# Nanobody variants against a DUF721 protein

The target is a DUF721 domain-containing protein from Burkholderiales.

Target sequence: MRRPDAPPAPKTGGPAVPDPTPISQALAQHQGLARLGLLMQESQRRMALVAPALPGAMTRFVKPGPIDEDGWTLLAANAAVAAKLRQLQPRLEARLQEQGLQPSRVRIKVQQG

Starting nanobody, numbered sequentially along the chain: QGQLVESGGGLVQPGGSLRLSCADAGSPRLILLRGWYRQAPGKERELVARILLSDIIYYADFVKGRFTISRDNAKSTLYLQMNSLKPEDTAMYYCAKWVFHGGGGEEVYWGQGTRVTVSA

Modelled complex:
Amino acid sequence: MRRPDAPPAPKTGGPAVPDPTPISQALAQHQGLARLGLLMQESQRRMALVAPALPGAMTRFVKPGPIDEDGWTLLAANAAVAAKLRQLQPRLEARLQEQGLQPSRVRIKVQQG
Amino acid sequence: QGQLVESGGGLVQPGGSLRLSCADAGSPRLILLRGWYRQAPGKERELVARILLSDIIYYADFVKGRFTISRDNAKSTLYLQMNSLKPEDTAMYYCAKWVFHGGGGEEVYWGQGTRVTVSA
């Protein structure tokens, strides 16, 4: 049975800054796993959002990649797919922006192997 | 950066409703979690509701369907619709966000809070 997690103490604050709650403590104990899970879920959601804008045959050659403060990576199976993705990049970014997702930048990389 | 401003608190009779708002005046960032917390006098702060990065929502057990958390990404605003309010819901209500940090650390921001009083 787990108690709710609490965020840690704020970095800046007003006069009555609250102490950390249980959610922050539990997150600290499993921070790497919880953070990875959240980022993977969002990457998969973004892939689902942009997939309709890709030609149907292309989707099997594109995988969702990492997301960070600077953007979201799409992994192309080869250079030809990457080139096609780069032509679509502004449309993919616009799709993310329309849904209010931040950051909306899309990076395109060729997957090794 | 990361400044949160709550509003919408006030005095309400039992059974009444309030809608809390939390405006995020900070720069656009990757936010892993947004939530509402409350603290009654003499008690520890407790989670009320939260939305994760992928829009998965969690409510504390005491909410029992009375509250609804939502957000408007275009306006960078988090909401808490509180219905069927009870005297035990009287507390200071805070919004919070957990912002992504590339180094793996936590960066959590809290608002100043808005007071909710439920009494006849």
């Amino acid at each position: 049975m787990r108690r709710p997690d609490a965020p840690p103490a704020p970095k800046t604050g007003g006069p009555a800054v609250p102490d950390p709650t249980p959610i922050s403590q539990a997150l600290a104990q499993h921070q790497g796993l919880a953070r990875l899970g959240l980022l993977m879920q969002e990457s998969q959601r973004r892939m689902a959002l942009v997939a309709p804008a890709l030609p149907g045959a292309m989707t099997r050659f594109v995988k969702p990649g990492p997301i960070d403060e600077d953007g979201w990576t799409l992994l192309a199976a080869n250079a030809a797919v990457a080139a096609k993705l780069r032509q679509l990049q502004p449309r993919l970014e616009a799709r993310l922006q329309e849904q209010g997702l931040q950051p909306s930048r899309v990076r395109i990389k060729v997957q090794q192997g | 950066q990361g400044q949160l401003v709550e509003s919408g608190g006030g005095l309400v009779q039992p059974g009444g409703s309030l809608r809390l708002s939390c405006a995020d005046a900070g720069s656009p960032r990757l936010i892993l979690l947004r939530g509402w917390y409350r603290q009654a006098p003499g008690k520890e702060r407790e989670l009320v509701a939260r939305i994760l990065l992928s829009d998965i929502i969690y409510y504390a057990d005491f909410v029992k369907g009375r509250f609804t958390i939502s957000r408007d990404n275009a306006k960078s605003t988090l909401y808490l619709q509180m219905n069927s309010l009870k005297p035990e819901d009287t507390a200071m209500y805070y919004c919070a966000k957990w912002v992504f940090h590339g180094g793996g650390g936590e960066e959590v921001y809290w608002g100043q809070g808005t007071r909710v009083t439920v009494s006849a």

However plausible they look, the structures and binding effects here are computed, not measured.

## Candidate 1

Q: In CDR1, the binder's Leu30 rests against target Ile67, Asp68 and Pro103. Does arginine in place of Leu30 improve or worsen binding?

A: It worsens predicted binding, so the starting sequence remains the working design. No reliable pose emerges. A long, charged side chain probably suits this partly nonpolar patch less well than leucine does.

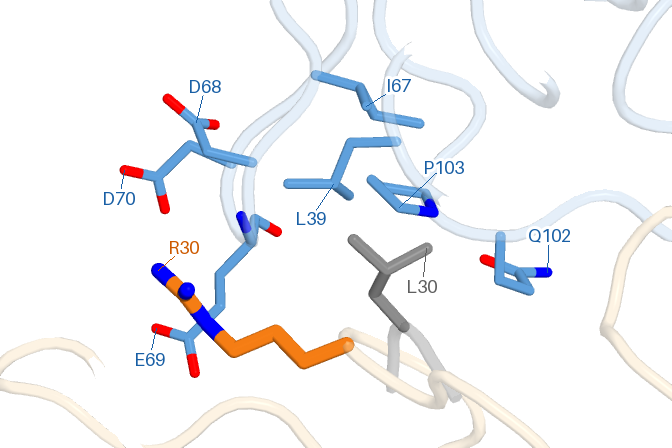
Arginine (orange) in place of Leu30 (gray), laid onto the earlier pose, with target Ile67, Asp68 and Pro103 in blue. Throughout, dashed lines are the polar contacts of just the one model drawn; a bond that most other predictions lack is treated as absent in the text.

## Candidate 2

Q: The binder's Arg50, in CDR2, has no consistent contact with the target. Is alanine in place of Arg50 worth it?

A: Probably not; binding is predicted to fall, and arginine stays. The variant cannot be placed on the target with confidence, and the contacts do not explain why.

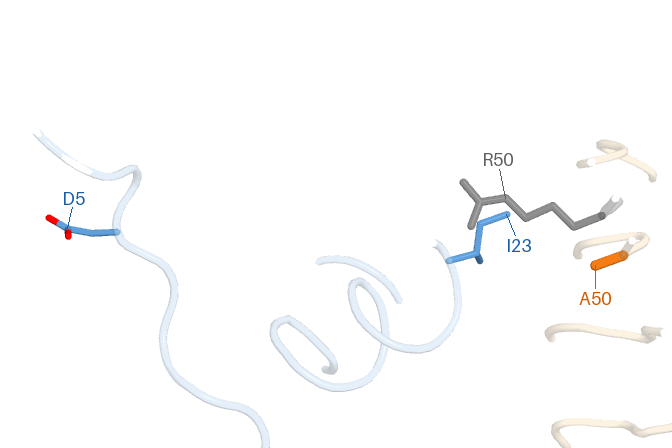
Alanine in place of Arg50, with target Asp5 and Ile23.

## Candidate 3

Q: In CDR3, the binder's Phe100 lies against target Arg35, Leu39, Asp68 and Glu69. With tryptophan in place of Phe100, is this a worse binder than the working design?

A: No, it is predicted to bind about the same, and phenylalanine stays. In a shifted pose, tryptophan keeps only target Arg35 and Leu39. Binder Leu30 loses target Ile67, while binder Ser54 gains target Gln41. A larger aromatic ring seems tolerable but brings no advantage.

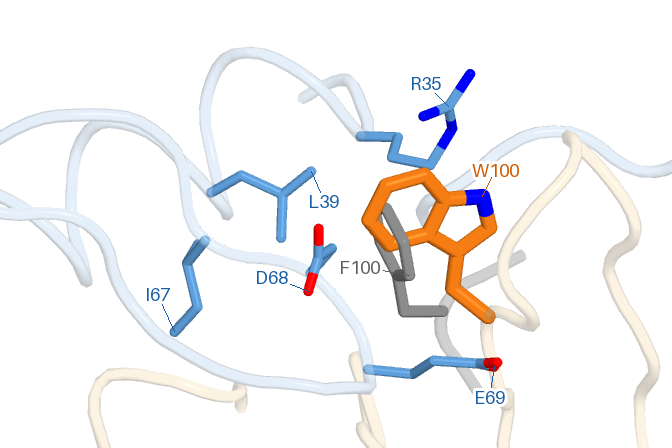
Tryptophan in place of Phe100, with target Arg35, Leu39, Asp68 and Glu69.

## Candidate 4

Q: The binder's Glu106, in CDR3, only grazes target Lys11 and Gln31. Good or bad for binding: tyrosine in place of Glu106?

A: Bad, by the prediction, so the edit is dropped. The variant has no dependable pose. Losing the negative charge or adding a bulky ring may matter, but such faint original contacts cannot settle the cause.

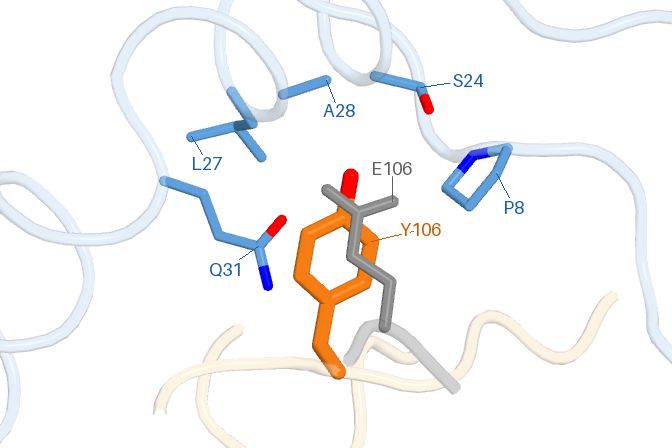
Tyrosine in place of Glu106, laid onto the earlier pose, with target Ser24, Leu27 and Gln31.

## Candidate 5

Q: The binder's Leu30 touches target Ile67, Asp68 and Pro103. Can you tell me whether phenylalanine in place of Leu30 improves or worsens binding?

A: It worsens modelled binding, and leucine stays. The placement on the target becomes uncertain. Both side chains are nonpolar, which suggests that size and shape also count here.

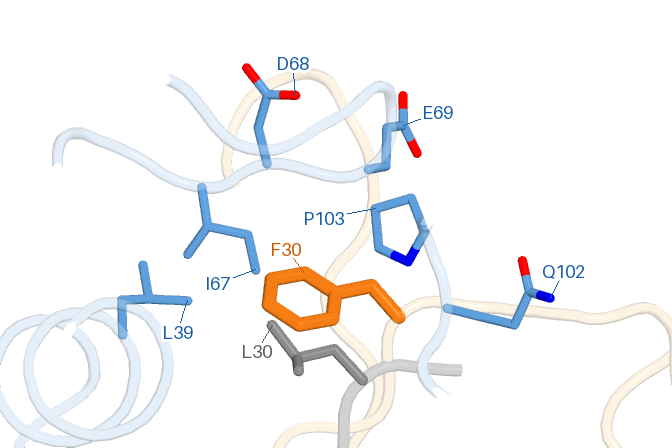
Phenylalanine in place of Leu30, with target Ile67, Asp68 and Pro103.

## Candidate 6

Q: The binder's His101, in CDR3, hydrogen-bonds through its backbone to target Arg35. Is lysine in place of His101 worth making?

A: Probably, yes. A gain in binding is predicted, and this becomes the working design. The backbone bond persists as the pose shifts, and binder Leu32, Arg50 and Leu52 gain contacts with target Ile23, Ala26 and Leu27, respectively. That packing may explain the gain. Lysine's positive charge might also suit nearby target Glu69, although no salt bridge appears.

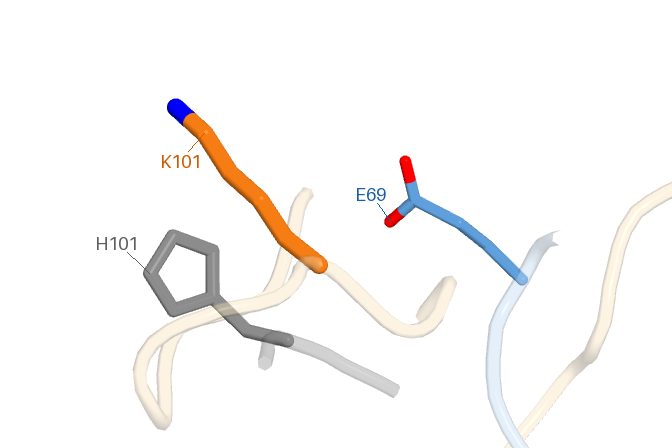
Lysine in place of His101, with target Glu69.

## Candidate 7

Q: The binder's Lys101 now makes that backbone bond to target Arg35. Does serine in place of Lys101 give a worse binder than the working design?

A: Yes, it is expected to bind worse, so lysine stays. Serine keeps the bond, but the pose moves. Binder Tyr58 leaves target Gln29, binder Trp98 leaves target Ala26, and binder Glu106 loses its hydrogen bond to the backbone of target Ile23. Since histidine, lysine and serine all bond alike, the side chain probably acts through how the binder sits.

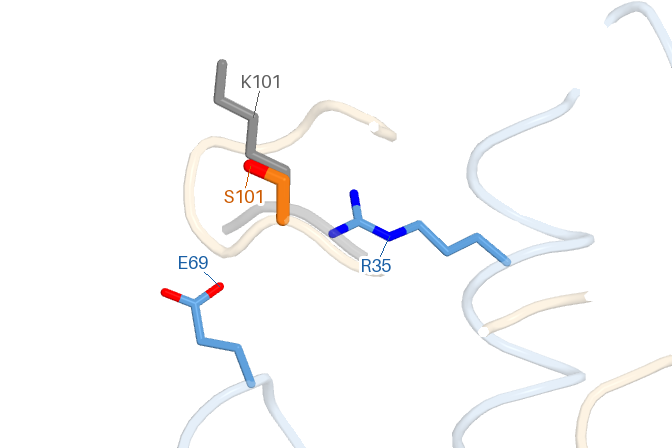
Serine in place of Lys101, with target Arg35 and Glu69.

## Candidate 8

Q: The ring of binder Phe100 meets target Arg35, Leu39, Asp68 and Glu69. Good or bad for binding: isoleucine in place of Phe100?

A: Bad; computed binding falls, and phenylalanine stays. Isoleucine reaches only target Leu39. The shifted binder picks up target Gln41 and Val17, but loses its contact with target Gln29 and hydrogen bonds from CDR2 to target Glu42 and Arg45. A smaller, branched side chain apparently cannot span the surface that a flat ring covers.

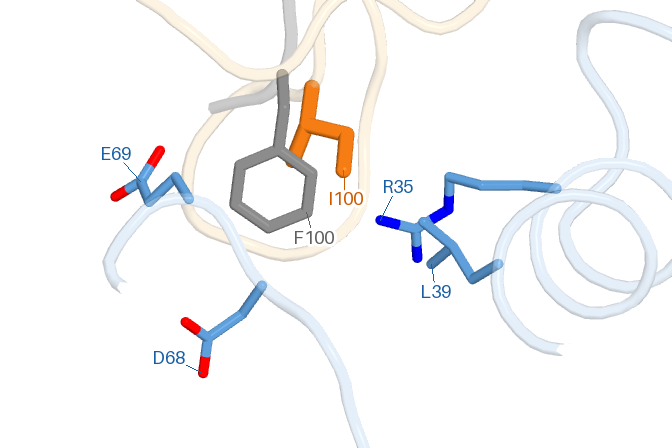
Isoleucine in place of Phe100, with target Arg35, Leu39, Asp68 and Glu69.

## Candidate 9

Q: The binder's Leu30 still sits against target Ile67, Asp68 and Pro103. Does glutamate in place of Leu30 improve or worsen binding?

A: It greatly worsens predicted binding and is not kept. No trustworthy pose results. Glutamate likely gives up nonpolar packing while bringing a negative charge close to target Asp68 and Glu69, which could explain a steeper loss than arginine causes.

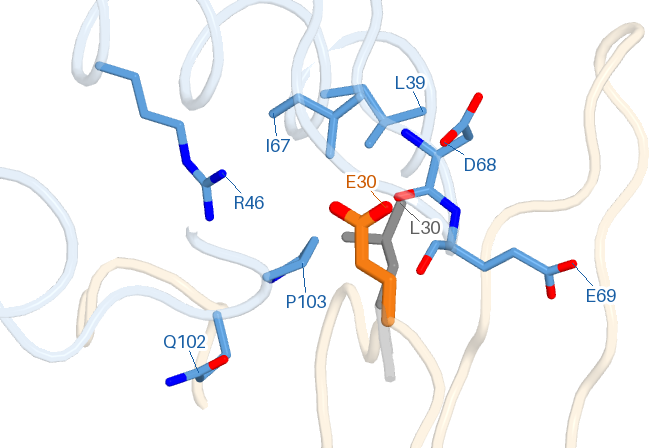
Glutamate in place of Leu30, with target Ile67, Asp68, Glu69 and Pro103.

## Candidate 10

Q: In CDR1, the binder's Leu33 touches target Ile23 and Ala26. Consider tyrosine in place of Leu33: is it worth it?

A: Probably not; weaker binding is predicted, and leucine stays. Tyrosine finds no lasting contact in the altered pose. Binder Leu32 loses target Ile23, and binder Arg50 loses both its packing and its hydrogen bond with target Ala26, though binder Ser54 gains a bond to target Gln41. The ring may be too bulky to lie against the helix carrying target Ile23.

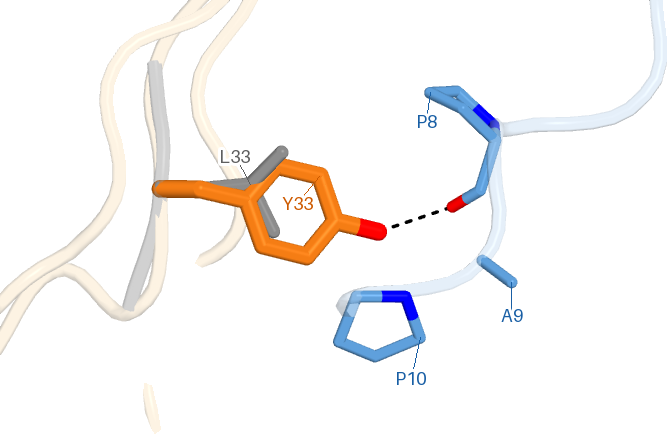
Tyrosine in place of Leu33, with the old binder laid onto the new pose beside target Pro8, Ala9 and Pro10.

## Candidate 11

Q: The binder's Glu106 now lies against target Pro22 and Ile23, hydrogen-bonding to the latter's backbone. Is the binder worse than the working design with aspartate in place of Glu106?

A: No, it is predicted to bind better, and the edit is carried forward. Aspartate settles against target Arg35 and forms a salt bridge with it. Binder Gly105 loses its backbone bond to that arginine, and binder Tyr58 loses target Gln29. The shorter side chain seems to position its charge well enough to outweigh those losses.

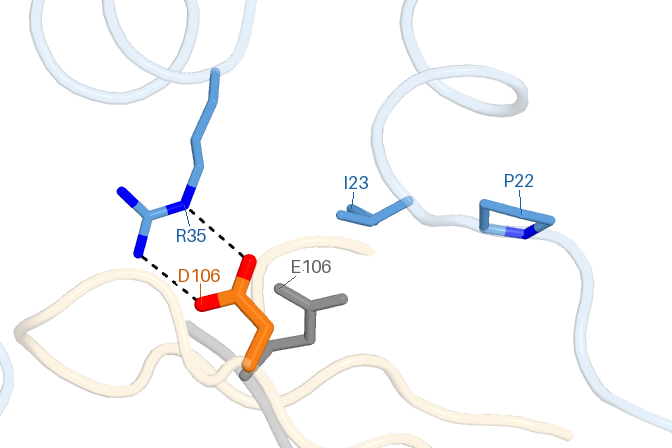
Aspartate in place of Glu106, with target Pro22, Ile23 and Arg35.

## Candidate 12

Q: With Lys101 and Asp106 in the binder, its Leu30 still contacts target Ile67, Asp68 and Pro103. Good or bad in this setting: phenylalanine in place of Leu30?

A: Bad for predicted binding, so leucine stays. The ring keeps those partners and adds target Leu39 and Glu69, but the pose shifts. Touching more residues need not mean fitting better, and the extra bulk may push the binder out of a more favorable position.

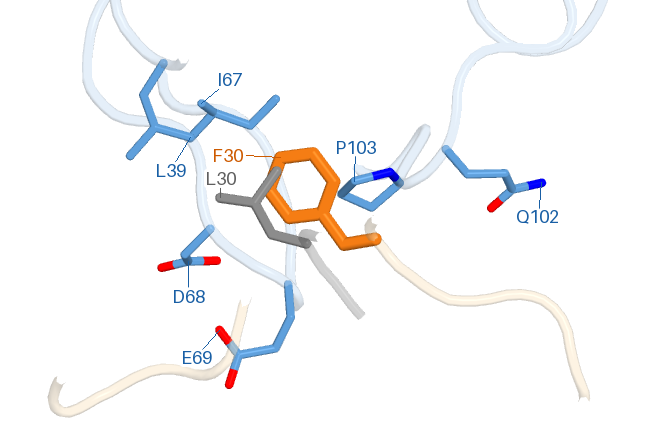
Phenylalanine in place of Leu30, with target Leu39, Ile67, Asp68, Glu69 and Pro103.

## Candidate 13

Q: The binder's Pro28, in CDR1, leans on target Gln102. Can you tell me whether lysine in place of Pro28 improves or worsens binding?

A: It improves modelled binding and joins the working design. Lysine keeps the same partner. Binder Ser54 gains a backbone hydrogen bond to target Glu42, while binder Leu53 loses one to target Arg45. The contacts give no clear reason for the gain, though removing the rigid proline may let the loop settle more comfortably.

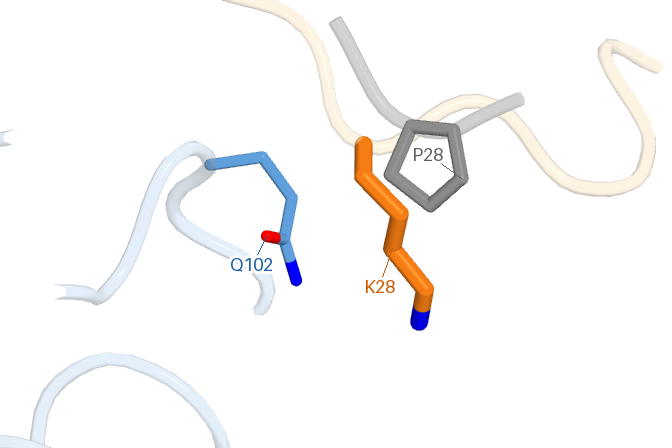
Lysine in place of Pro28, with target Gln102.

## Candidate 14

Q: In CDR3, the binder's Trp98 covers target Ile23 and Ala26 and hydrogen-bonds to the backbone of target Thr21. Is valine in place of Trp98 worth it?

A: Not for binding; little change is expected, and tryptophan stays. Valine has no regular partner, and as the pose shifts, binder Arg45 and Val108 lose target Pro18 and Pro20, respectively. The contacts do not explain why these losses cost so little.

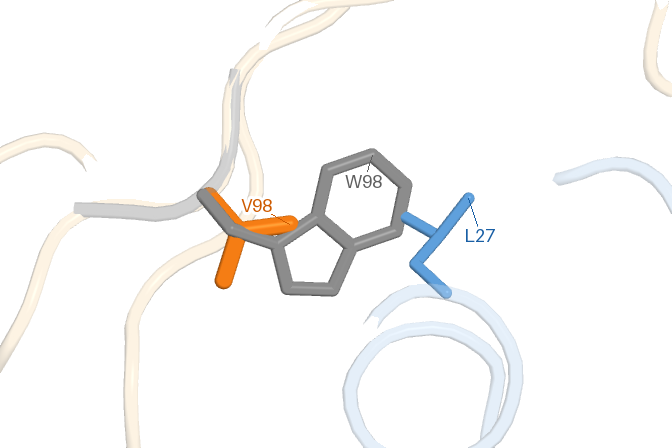
Valine in place of Trp98, with the old binder laid onto the new pose beside target Leu27.

## Candidate 15

Q: The binder's Phe100 still spans target Arg35, Leu39, Asp68 and Glu69. Does asparagine in place of Phe100 make a worse binder than the working design?

A: Yes, it is predicted to bind far worse, and phenylalanine stays. Asparagine offers only a hydrogen bond to target Arg35. The pose changes, binder Lys101 loses its backbone bond to that arginine, and binder Trp98 loses target Ala26. A small polar group probably cannot replace the ring's broad packing.

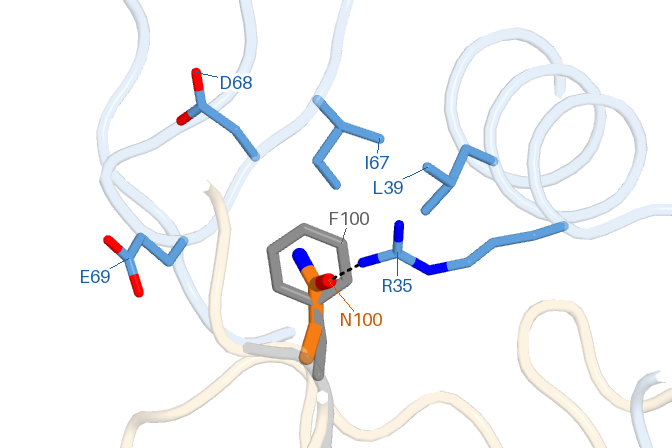
Asparagine in place of Phe100, with target Arg35, Leu39, Asp68 and Glu69.

## Candidate 16

Q: In CDR2, the binder's Leu53 nestles against target Leu38, Leu39 and Glu42. Good or bad for binding: tyrosine in place of Leu53?

A: Bad, with a large predicted loss, so leucine stays. The variant finds no convincing pose. Leucine suits the neighboring leucines on this target helix, whereas a longer ring with a polar tip probably crowds them.

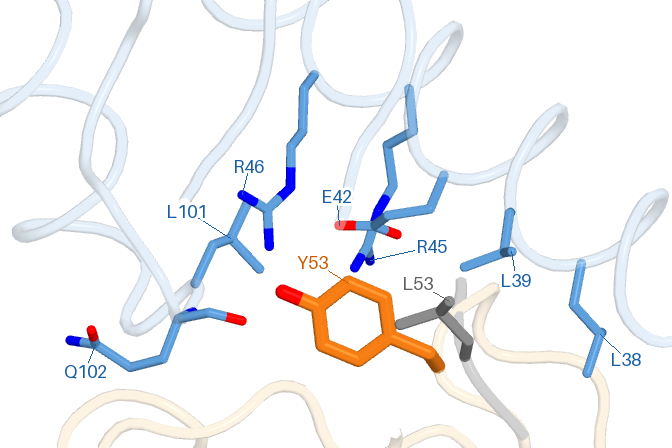
Tyrosine in place of Leu53, laid onto the earlier pose, with target Leu38, Leu39 and Glu42.

## What the target wants from a binder

The best design is candidate 13, with lysine in place of Pro28, lysine in place of His101 and aspartate in place of Glu106. It is predicted to bind far better than the start, with moderate confidence in the modelled interface.

Final sequence: QGQLVESGGGLVQPGGSLRLSCADAGSKRLILLRGWYRQAPGKERELVARILLSDIIYYADFVKGRFTISRDNAKSTLYLQMNSLKPEDTAMYYCAKWVFKGGGGDEVYWGQGTRVTVSA

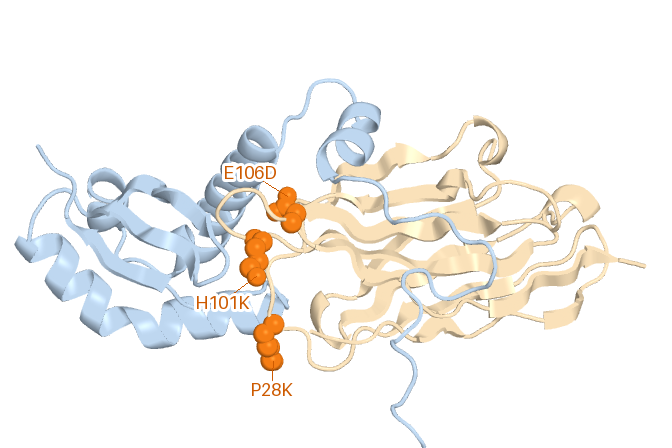
The whole final complex, with the target pale blue, the binder pale orange and the side chains that differ from the start as orange spheres.

The predictions favor closely fitted nonpolar side chains at three binder positions. Leu30 meets target Ile67, Asp68 and Pro103, and outperforms arginine, glutamate and phenylalanine. Binder Leu53 fits against target Leu38, Leu39 and Glu42. Binder position 100 calls for an aromatic ring over target Arg35 and Leu39, with phenylalanine and tryptophan about equal.

Around that core, the predictions favor a binder with Asp106 for a salt bridge to target Arg35, and with lysines at 28 and 101, whose benefits may be indirect. They also favor keeping the binder's Leu33 and Arg50, while its Trp98 can give way to valine with little change.

The binder edits to avoid most, by these predictions, are a negative charge at 30, a small polar side chain at 100 and a bulky ring such as tyrosine at 53.